# Designing a minibinder for a Streblomastix SPRY domain

The starting design is a 69-residue minibinder built from a helix and four strands, and the model cannot settle on how it sits against its target, a B30.2/SPRY domain-containing protein from Streblomastix strix.

Target sequence: MLVGINSDNQYAYQEGLKIFHADKFGKSTVAFNPIISSGIVRFGGIFDQRSSFVSFMIGIADSSAIFGSDLDPYEGENEKKTVCYSQTGEISHIGGDIPGNSEIQENKTVSCEVNMSITPRTLTFFIDNQEQPLSVTNIPSSIRFWIFLFDKNSSFTISRFENTKQSSAKGIKGSRVFEWGTEWK

Starting design: MTFEEAAKVAEEAILPSYIKRFGSASAVLIFNPEKDRYDIFIFAGGKVFKYVLRKNENGRMLLRYVRLR

Co-folded model of the target and the binder:
Amino acid sequence: MLVGINSDNQYAYQEGLKIFHADKFGKSTVAFNPIISSGIVRFGGIFDQRSSFVSFMIGIADSSAIFGSDLDPYEGENEKKTVCYSQTGEISHIGGDIPGNSEIQENKTVSCEVNMSITPRTLTFFIDNQEQPLSVTNIPSSIRFWIFLFDKNSSFTISRFENTKQSSAKGIKGSRVFEWGTEWK
Amino acid sequence: MTFEEAAKVAEEAILPSYIKRFGSASAVLIFNPEKDRYDIFIFAGGKVFKYVLRKNENGRMLLRYVRLR
């Protein structure tokens, strides 16, 4: 399993498998190497908040997305280039915030699985090993995983970055599938 | 959640980056009793940005950006 880190802003730094946020408030998106263009890949970890409120996200981005310091991950043209899973359980893409996934809890692993080996390619979320009901289809052929931290002294610990032979996405009753590149309802 | 808690989040965590980016910014906080949350509207650079702030069942404040249409 390969783990890549791409962080170039003033608020985040990495020590081993842990990404730390500085001792001040600041919007920080940390995108990871490698770019994912094939296989079935699962990325995940545990958020930890150390101050008065919680504001974090996890997701994927088209490999062309550029993340600016002090910006939300979907700022500007990035809203078309990202899917965000917010701590509150919404996923979002192009003007749409769709509720239905579980709140991301600090004591549980949140993870994304991209299946680049199927057409159309898919993105599925998990809380620990529980498949979440909102998923995305027709994701770009070349993507990066990313996380977002905002609160001072918050962190994310990578616990999962693996290429697998079989998808863990089984489909669940009441699930909804959303298409990359469209406005969601 | 109290207005004072929500105002502190807006002043300390949200507004500084907008002021840095646009030169000035202001916030309007509106309590939504139906959703038991604060809607926080940021006015900067001739644009409006929306955040929602609520407490979860454990008393932790959750902050989320919401795109306006």
């Amino acid at each position: 399993m390969l783990v890549g880190i791409n962080s170039d802003n003033q608020y985040a730094y990495q020590e081993g498998l842990k990404i730390f946020h500085a001792d001040k408030f600041g919007k920080s998106t940390v995108a990871f190497n490698p770019i994912i263009s094939s296989g079935i890949v699962r990325f995940g970890g545990i958020f930890d908040q150390r101050s008065s409120f919680v504001s974090f996200m996890i997701g994927i981005a088209d490999s062309s997305a550029i993340f600016g310091s002090d910006l939300d991950p979907y700022e500007g043209e990035n809203e078309k280039k990202t899917v965000c899973y917010s701590q509150t359980g919404e996923i979002s893409h192009i003007g749409g915030d769709i509720p239905g996934n579980s709140e991301i809890q600090e004591n549980k692993t949140v993870s994304c699985e991209v299946n680049m080996s199927i057409t159309p390619r898919t993105l599925t979320f998990f809380i620990d090993n529980q498949e979440q009901p909102l998923s995305v289809t027709n994701i770009p052929s070349s993507i990066r995983f990313w996380i977002f931290l905002f609160d001072k002294n918050s962190s994310f610990t990578i616990s999962r970055f693996e290429n697998t032979k079989q998808s863990s996405a089984k489909g669940i009753k009441g699930s909804r599938v959303f298409e990359w590149g469209t406005e969601w309802k | 959640m109290t207005f004072e808690e929500a105002a502190k989040v807006a002043e300390e965590a949200i507004l500084p980056s907008y002021i840095k980016r646009f030169g000035s910014a202001s916030a309007v906080l509106i309590f939504n009793p139906e959703k038991d949350r604060y809607d926080i509207f940021i006015f900067a650079g001739g644009k409006v940005f929306k955040y929602v702030l609520r407490k979860n069942e454990n008393g932790r404040m959750l902050l989320r950006y919401v795109r306006l249409r």

All structures and binding outcomes here are computed, not measured. Each design mutates the reference, meaning the best binder so far, which is initially the starting design.

1. E12K and L62E leave predicted binding about the same. One reverses a charge on the binder's helix and the other puts an acid on strand 4. The binder has no reliable placement before or after, and neither mutation is kept.

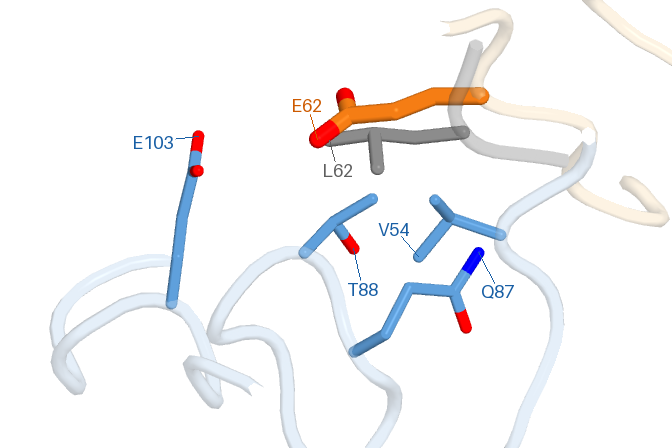
L62E is shown with target Val54, Gln87, Thr88 and Glu103, with the old side chain gray, the new one orange and target residues blue. Each close-up shows one of several predicted models, with close polar atoms joined by dashes; only those that persist from model to model count as bonds in the text.

2. With Y51R and R64Q, predicted binding is weaker. Strand 3 gains a positive charge and strand 4 loses one, but with the placement still uncertain, no contacts explain the drop. The reference stays.

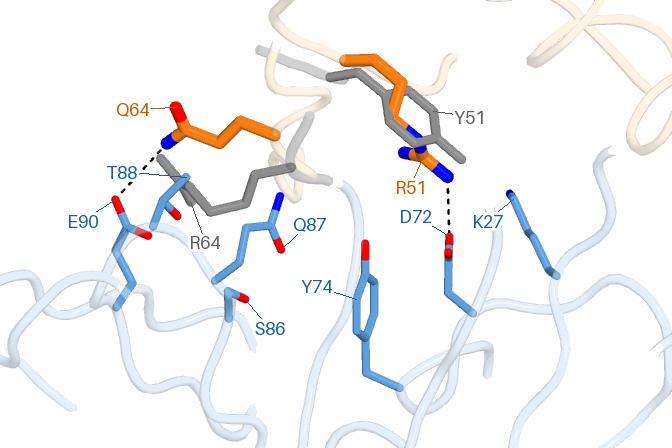
Y51R and R64Q appear with target Lys27, Asp72, Tyr74 and Glu90.

3. R64K and Y65R make the design far more likely to bind, by the model. The previously unplaced binder now sets strand 4 against the target. Its Lys64 rests on target Ser86, Thr88 and Glu90 and forms a salt bridge with Asp97. Its Arg65 lies against target Tyr74 and pairs with Asp72 and Glu75, despite the positive Lys27 nearby. Matching these acids probably drives the gain, and both mutations enter the reference.

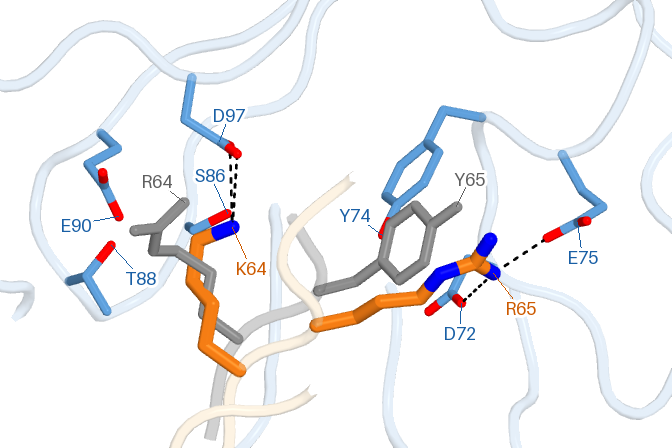
R64K and Y65R appear with target Asp72, Tyr74, Glu75, Glu90 and Asp97.

4. Predicted binding is much weaker with Y18M, L63V and R65Y, and the binder loses its defined position. Its Tyr18 only grazes target Lys27 in the reference, but its Leu63 nestles against target Phe53 and Phe150. Shorter valine may fill that spot poorly, while tyrosine cannot replace Arg65's salt bridges.

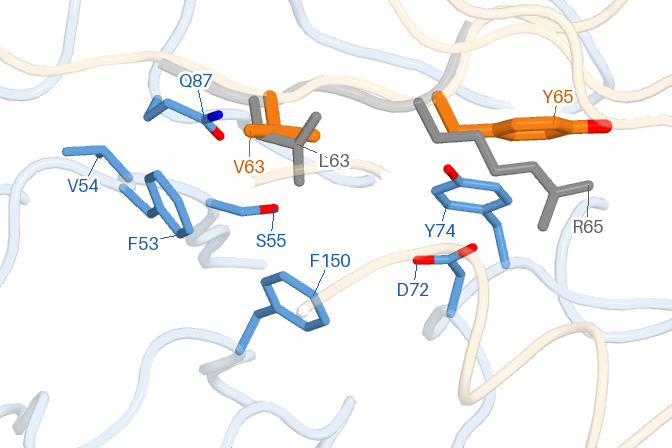
L63V and R65Y are shown with target Phe53, Asp72, Tyr74 and Phe150.

5. R60D and K64N sharply weaken predicted binding. Binder Arg60 hydrogen-bonds to the backbone of target Gln49 and pairs with Glu106, whereas aspartate merely brushes Ser52 and Val54. Binder Asn64 retains only the contact with target Thr88. Both positions lose a salt bridge, a likely cost on this acidic surface.

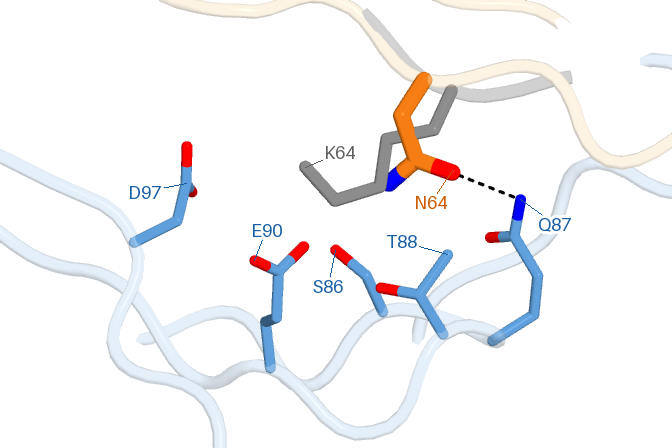
K64N is shown with target Ser86, Thr88, Glu90 and Asp97.

6. The design with Y51L and K64F is far less likely to bind, by the model, and has no dependable placement. Leucine cannot make binder Tyr51's hydrogen bond to target Lys27, and phenylalanine offers no charge to target Asp97. Either loss could matter.

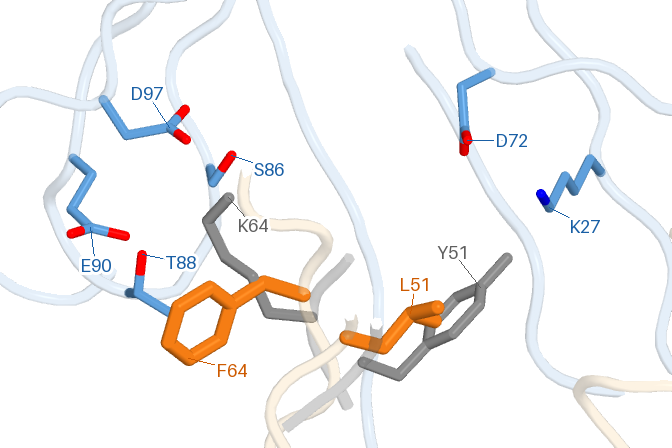
Y51L and K64F appear with target Lys27, Glu90 and Asp97.

7. N56H and R67I give much weaker predicted binding. In the binder's tail, isoleucine still meets target Tyr74 but loses arginine's salt bridge to Glu79 and hydrogen bonds to Ser92 and the His93 backbone. New hydrogen bonds, including one from binder His56 to target Glu103, apparently cannot compensate.

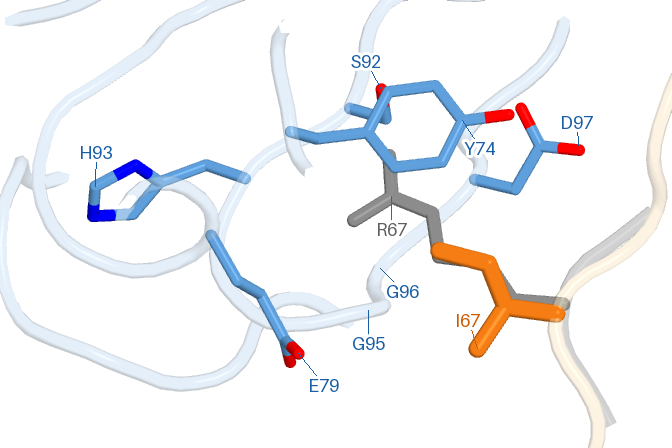
R67I is shown with target Tyr74, Glu79, Ser92 and His93.

8. Predicted binding falls steeply with R21M, R54Q and N56V. The binder's Met21 still touches target Leu71, but removing the arginines breaks salt bridges to target Glu75 and Glu103, and valine loses Asn56's faint contacts. The backbone hydrogen bond between binder Leu63 and target Val54 also disappears, suggesting that strand 4 shifts.

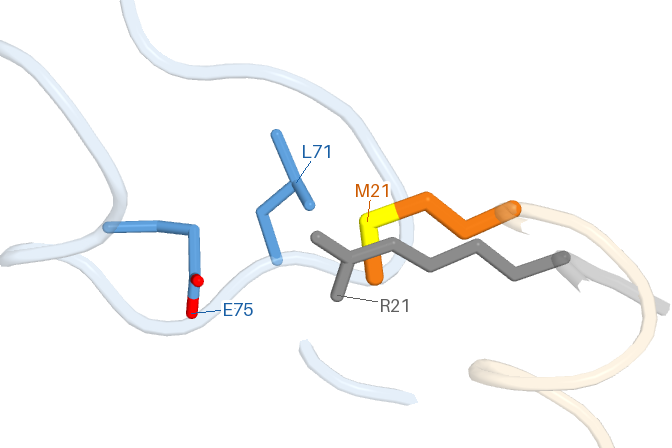
R21M is shown with target Leu71 and Glu75.

9. E12M, R60Y and L63D make binding far less likely, by the model, which can no longer place the binder. Aspartate at 63 is a plausible culprit, putting a charge where leucine meets target Phe53 and Phe150. However, the design also replaces binder Glu12, which leans on target Phe25, and Arg60, which pairs with target Glu106.

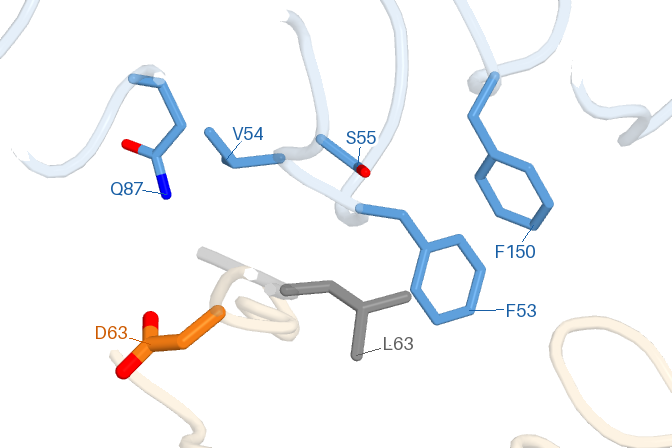
L63D appears with target Phe53, Val54, Ser55 and Phe150.

10. With V9I and L62M, predicted binding is stronger. On the helix, isoleucine keeps valine's contact with target Phe53 and may fit the ring more snugly. On strand 4, methionine stays against target Val54 and Thr88 but leaves Gln87. The backbone of binder Glu57 also gains a hydrogen bond to target Glu103. Both mutations carry forward.

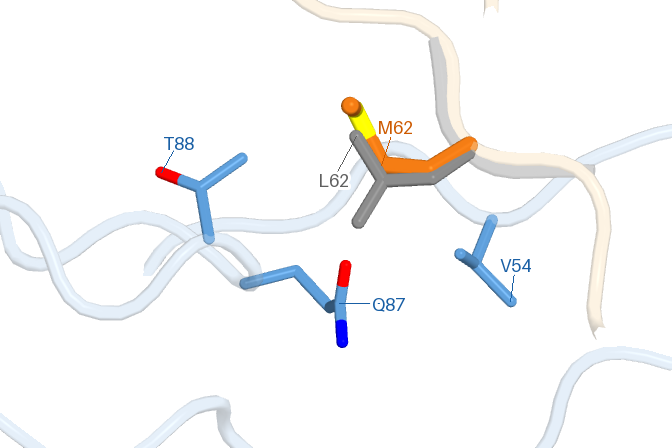
L62M is shown with target Val54, Gln87 and Thr88.

11. N56D and K64R greatly weaken predicted binding. Local contacts at 64 do not explain this, since arginine keeps the salt bridge to target Asp97 and adds one to Glu90. Binder Asp56 loses asparagine's light contacts, and neighboring Glu57 lets go of target Glu103, so repulsion between acids may contribute.

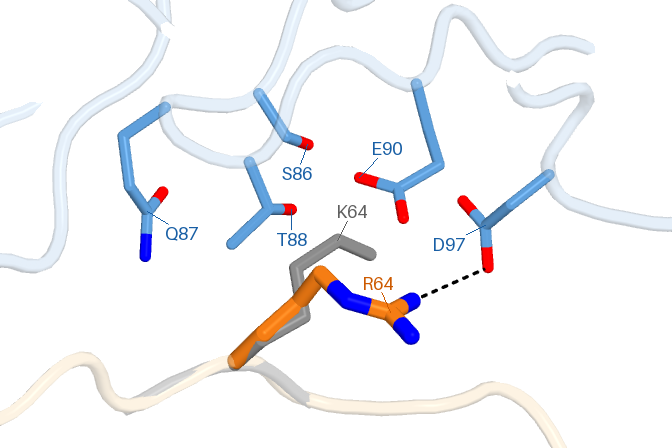
K64R appears with target Thr88, Glu90 and Asp97.

12. By the model, N58D and M61L leave the design less likely to bind. Leucine preserves methionine's contact with target Phe53 and its backbone bond to Val54. In the loop, aspartate loses a glancing contact with target Gln105, and binder Tyr51 no longer presses against target Lys27. These small changes offer no clear cause.

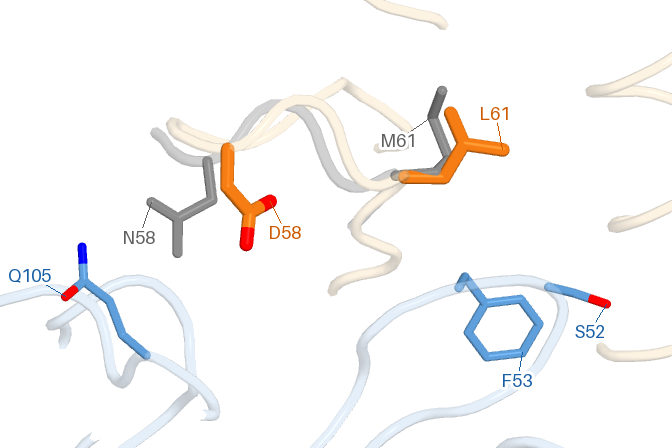
N58D and M61L are shown with target Ser52, Phe53 and Gln105.

13. Y38W, M61L and L68R strengthen predicted binding. Position 38, on strand 2, makes no lasting target contact either way, and Leu61 again mirrors methionine. In the binder's tail, Arg68 newly brushes target Gly96, while Arg67 gains contact and a backbone hydrogen bond with target Asp97. A better seated tail may be the reason, though no mutation is tested alone. All three join the reference.

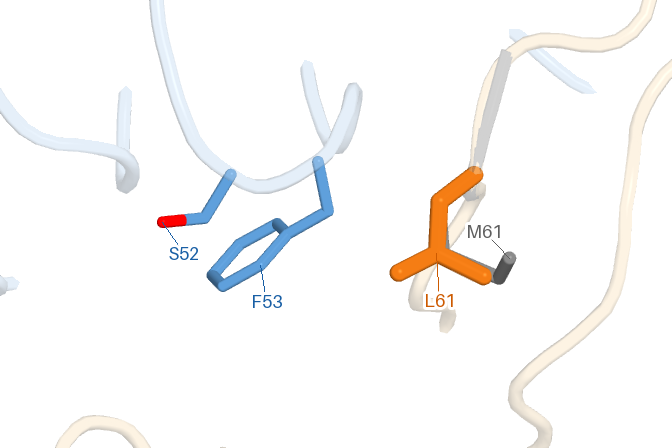
M61L is shown with target Ser52 and Phe53.

14. Predicted binding is weaker with S17E and E57M. On the helix, glutamate trades serine's slight touch on target Asp70 for a salt bridge to Lys27, but also approaches the negative Asp72. Binder Met57 keeps the backbone bond to target Glu103 and reaches Gln105. Repulsion from Asp72 may outweigh the added contacts.

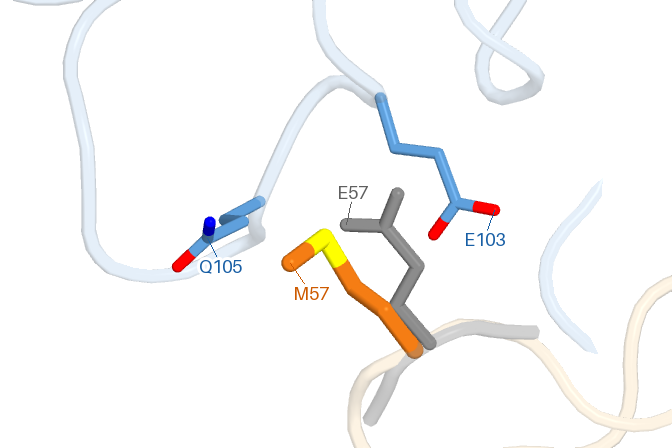
E57M appears with target Glu103 and Gln105.

15. E34D and M62R make the design much less likely to bind, by the model. Binder loop position 34 stays off the interface. Arginine at 62 gains a salt bridge to target Glu103 but gives up methionine's contact with Val54, suggesting that nonpolar contact is worth more here.

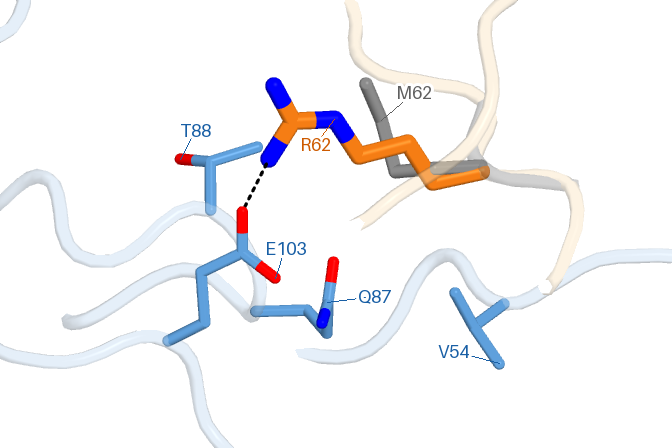
M62R is shown with target Val54, Thr88 and Glu103.

16. With V66F and R68D, predicted binding weakens. Phenylalanine lies against target Glu90 and Asp97, where valine only skims Asp97, while aspartate loses arginine's touch on target Gly96. Binder Arg67 also parts from target Asp97. An aromatic ring and an extra acid probably suit this negative patch poorly.

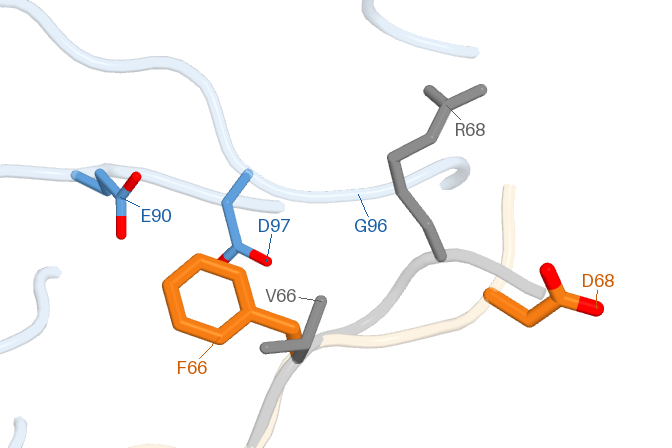
V66F and R68D appear with target Glu90, Gly96 and Asp97.

17. A13E and K64H leave predicted binding far weaker. The binder's small Ala13 tucks among target Phe25, Phe53 and Phe150. Glutamate loses Phe150, and binder Ile9 and Glu12 lose their aromatic contacts, as if the helix were pushed away. Histidine at 64 also forfeits lysine's salt bridges to target Glu90 and Asp97.

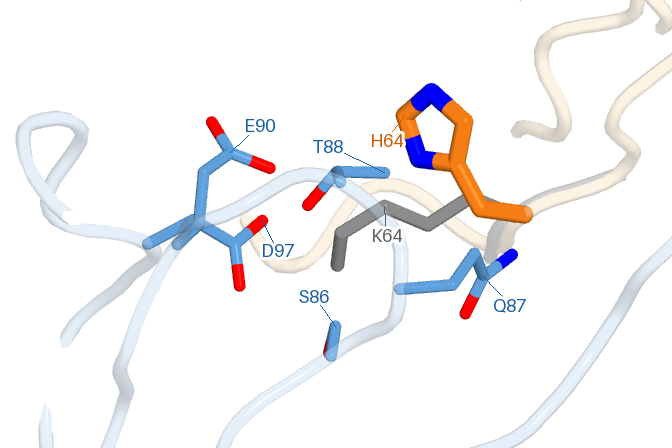
K64H is shown with target Thr88, Glu90 and Asp97.

18. N56H, V66N and R68Y make binding much less likely, by the model. Binder His56 hydrogen-bonds to target Glu103, but binder Glu57 loses its backbone bond to that residue. Asparagine, like valine, only skims target Asp97, and tyrosine loses the touch on Gly96. Binder Arg67 again releases target Asp97, so both loop and tail may be disturbed.

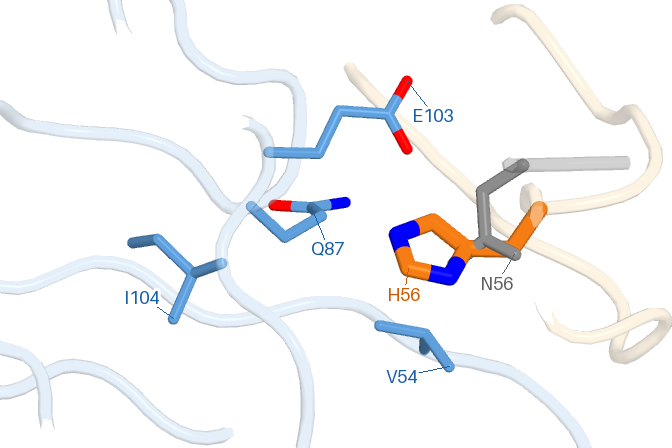
N56H appears with target Val54, Gln87, Glu103 and Ile104.

The best overall is design 13, which carries V9I, Y38W, M61L, L62M, R64K, Y65R and L68R. Its predicted binding is far stronger than the starting design's, and its interface is modelled with confidence.

Final design: MTFEEAAKIAEEAILPSYIKRFGSASAVLIFNPEKDRWDIFIFAGGKVFKYVLRKNENGRLMLKRVRRR

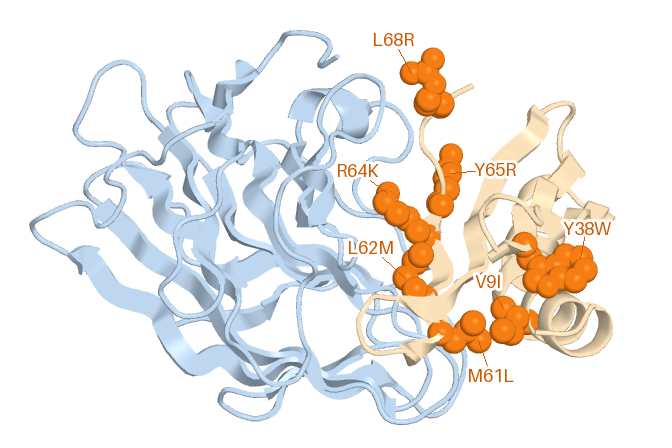
The final complex shows the target in pale blue and the binder in pale orange, with side chains that differ from the start as orange spheres.

What does this target want? The predictions favor a nonpolar center. Binder Leu61 and Leu63 form backbone hydrogen bonds with target Val54, and Met62 rests against it. Together with Ile9 and a small Ala13 on the binder's helix, those leucines cover the target's aromatic patch of Phe25, Phe53 and Phe150.

Around that center, the predictions favor long, positive side chains facing the target's acids: binder Lys64 to Glu90 and Asp97, Arg65 to Asp72 and Glu75, Arg67 to Glu79, Arg21 to Glu75, and Arg60 to Glu106. Binder Tyr51 adds a hydrogen bond to target Lys27.

They disfavor charges at binder positions 13, 62 and 63, removal of those positive side chains, and new acids near the target's own. Because the mutations come in groups, each single-position lesson is an inference. Several designs also gain a salt bridge or hydrogen bond yet fare worse in the model, so weigh any new contact against those it displaces.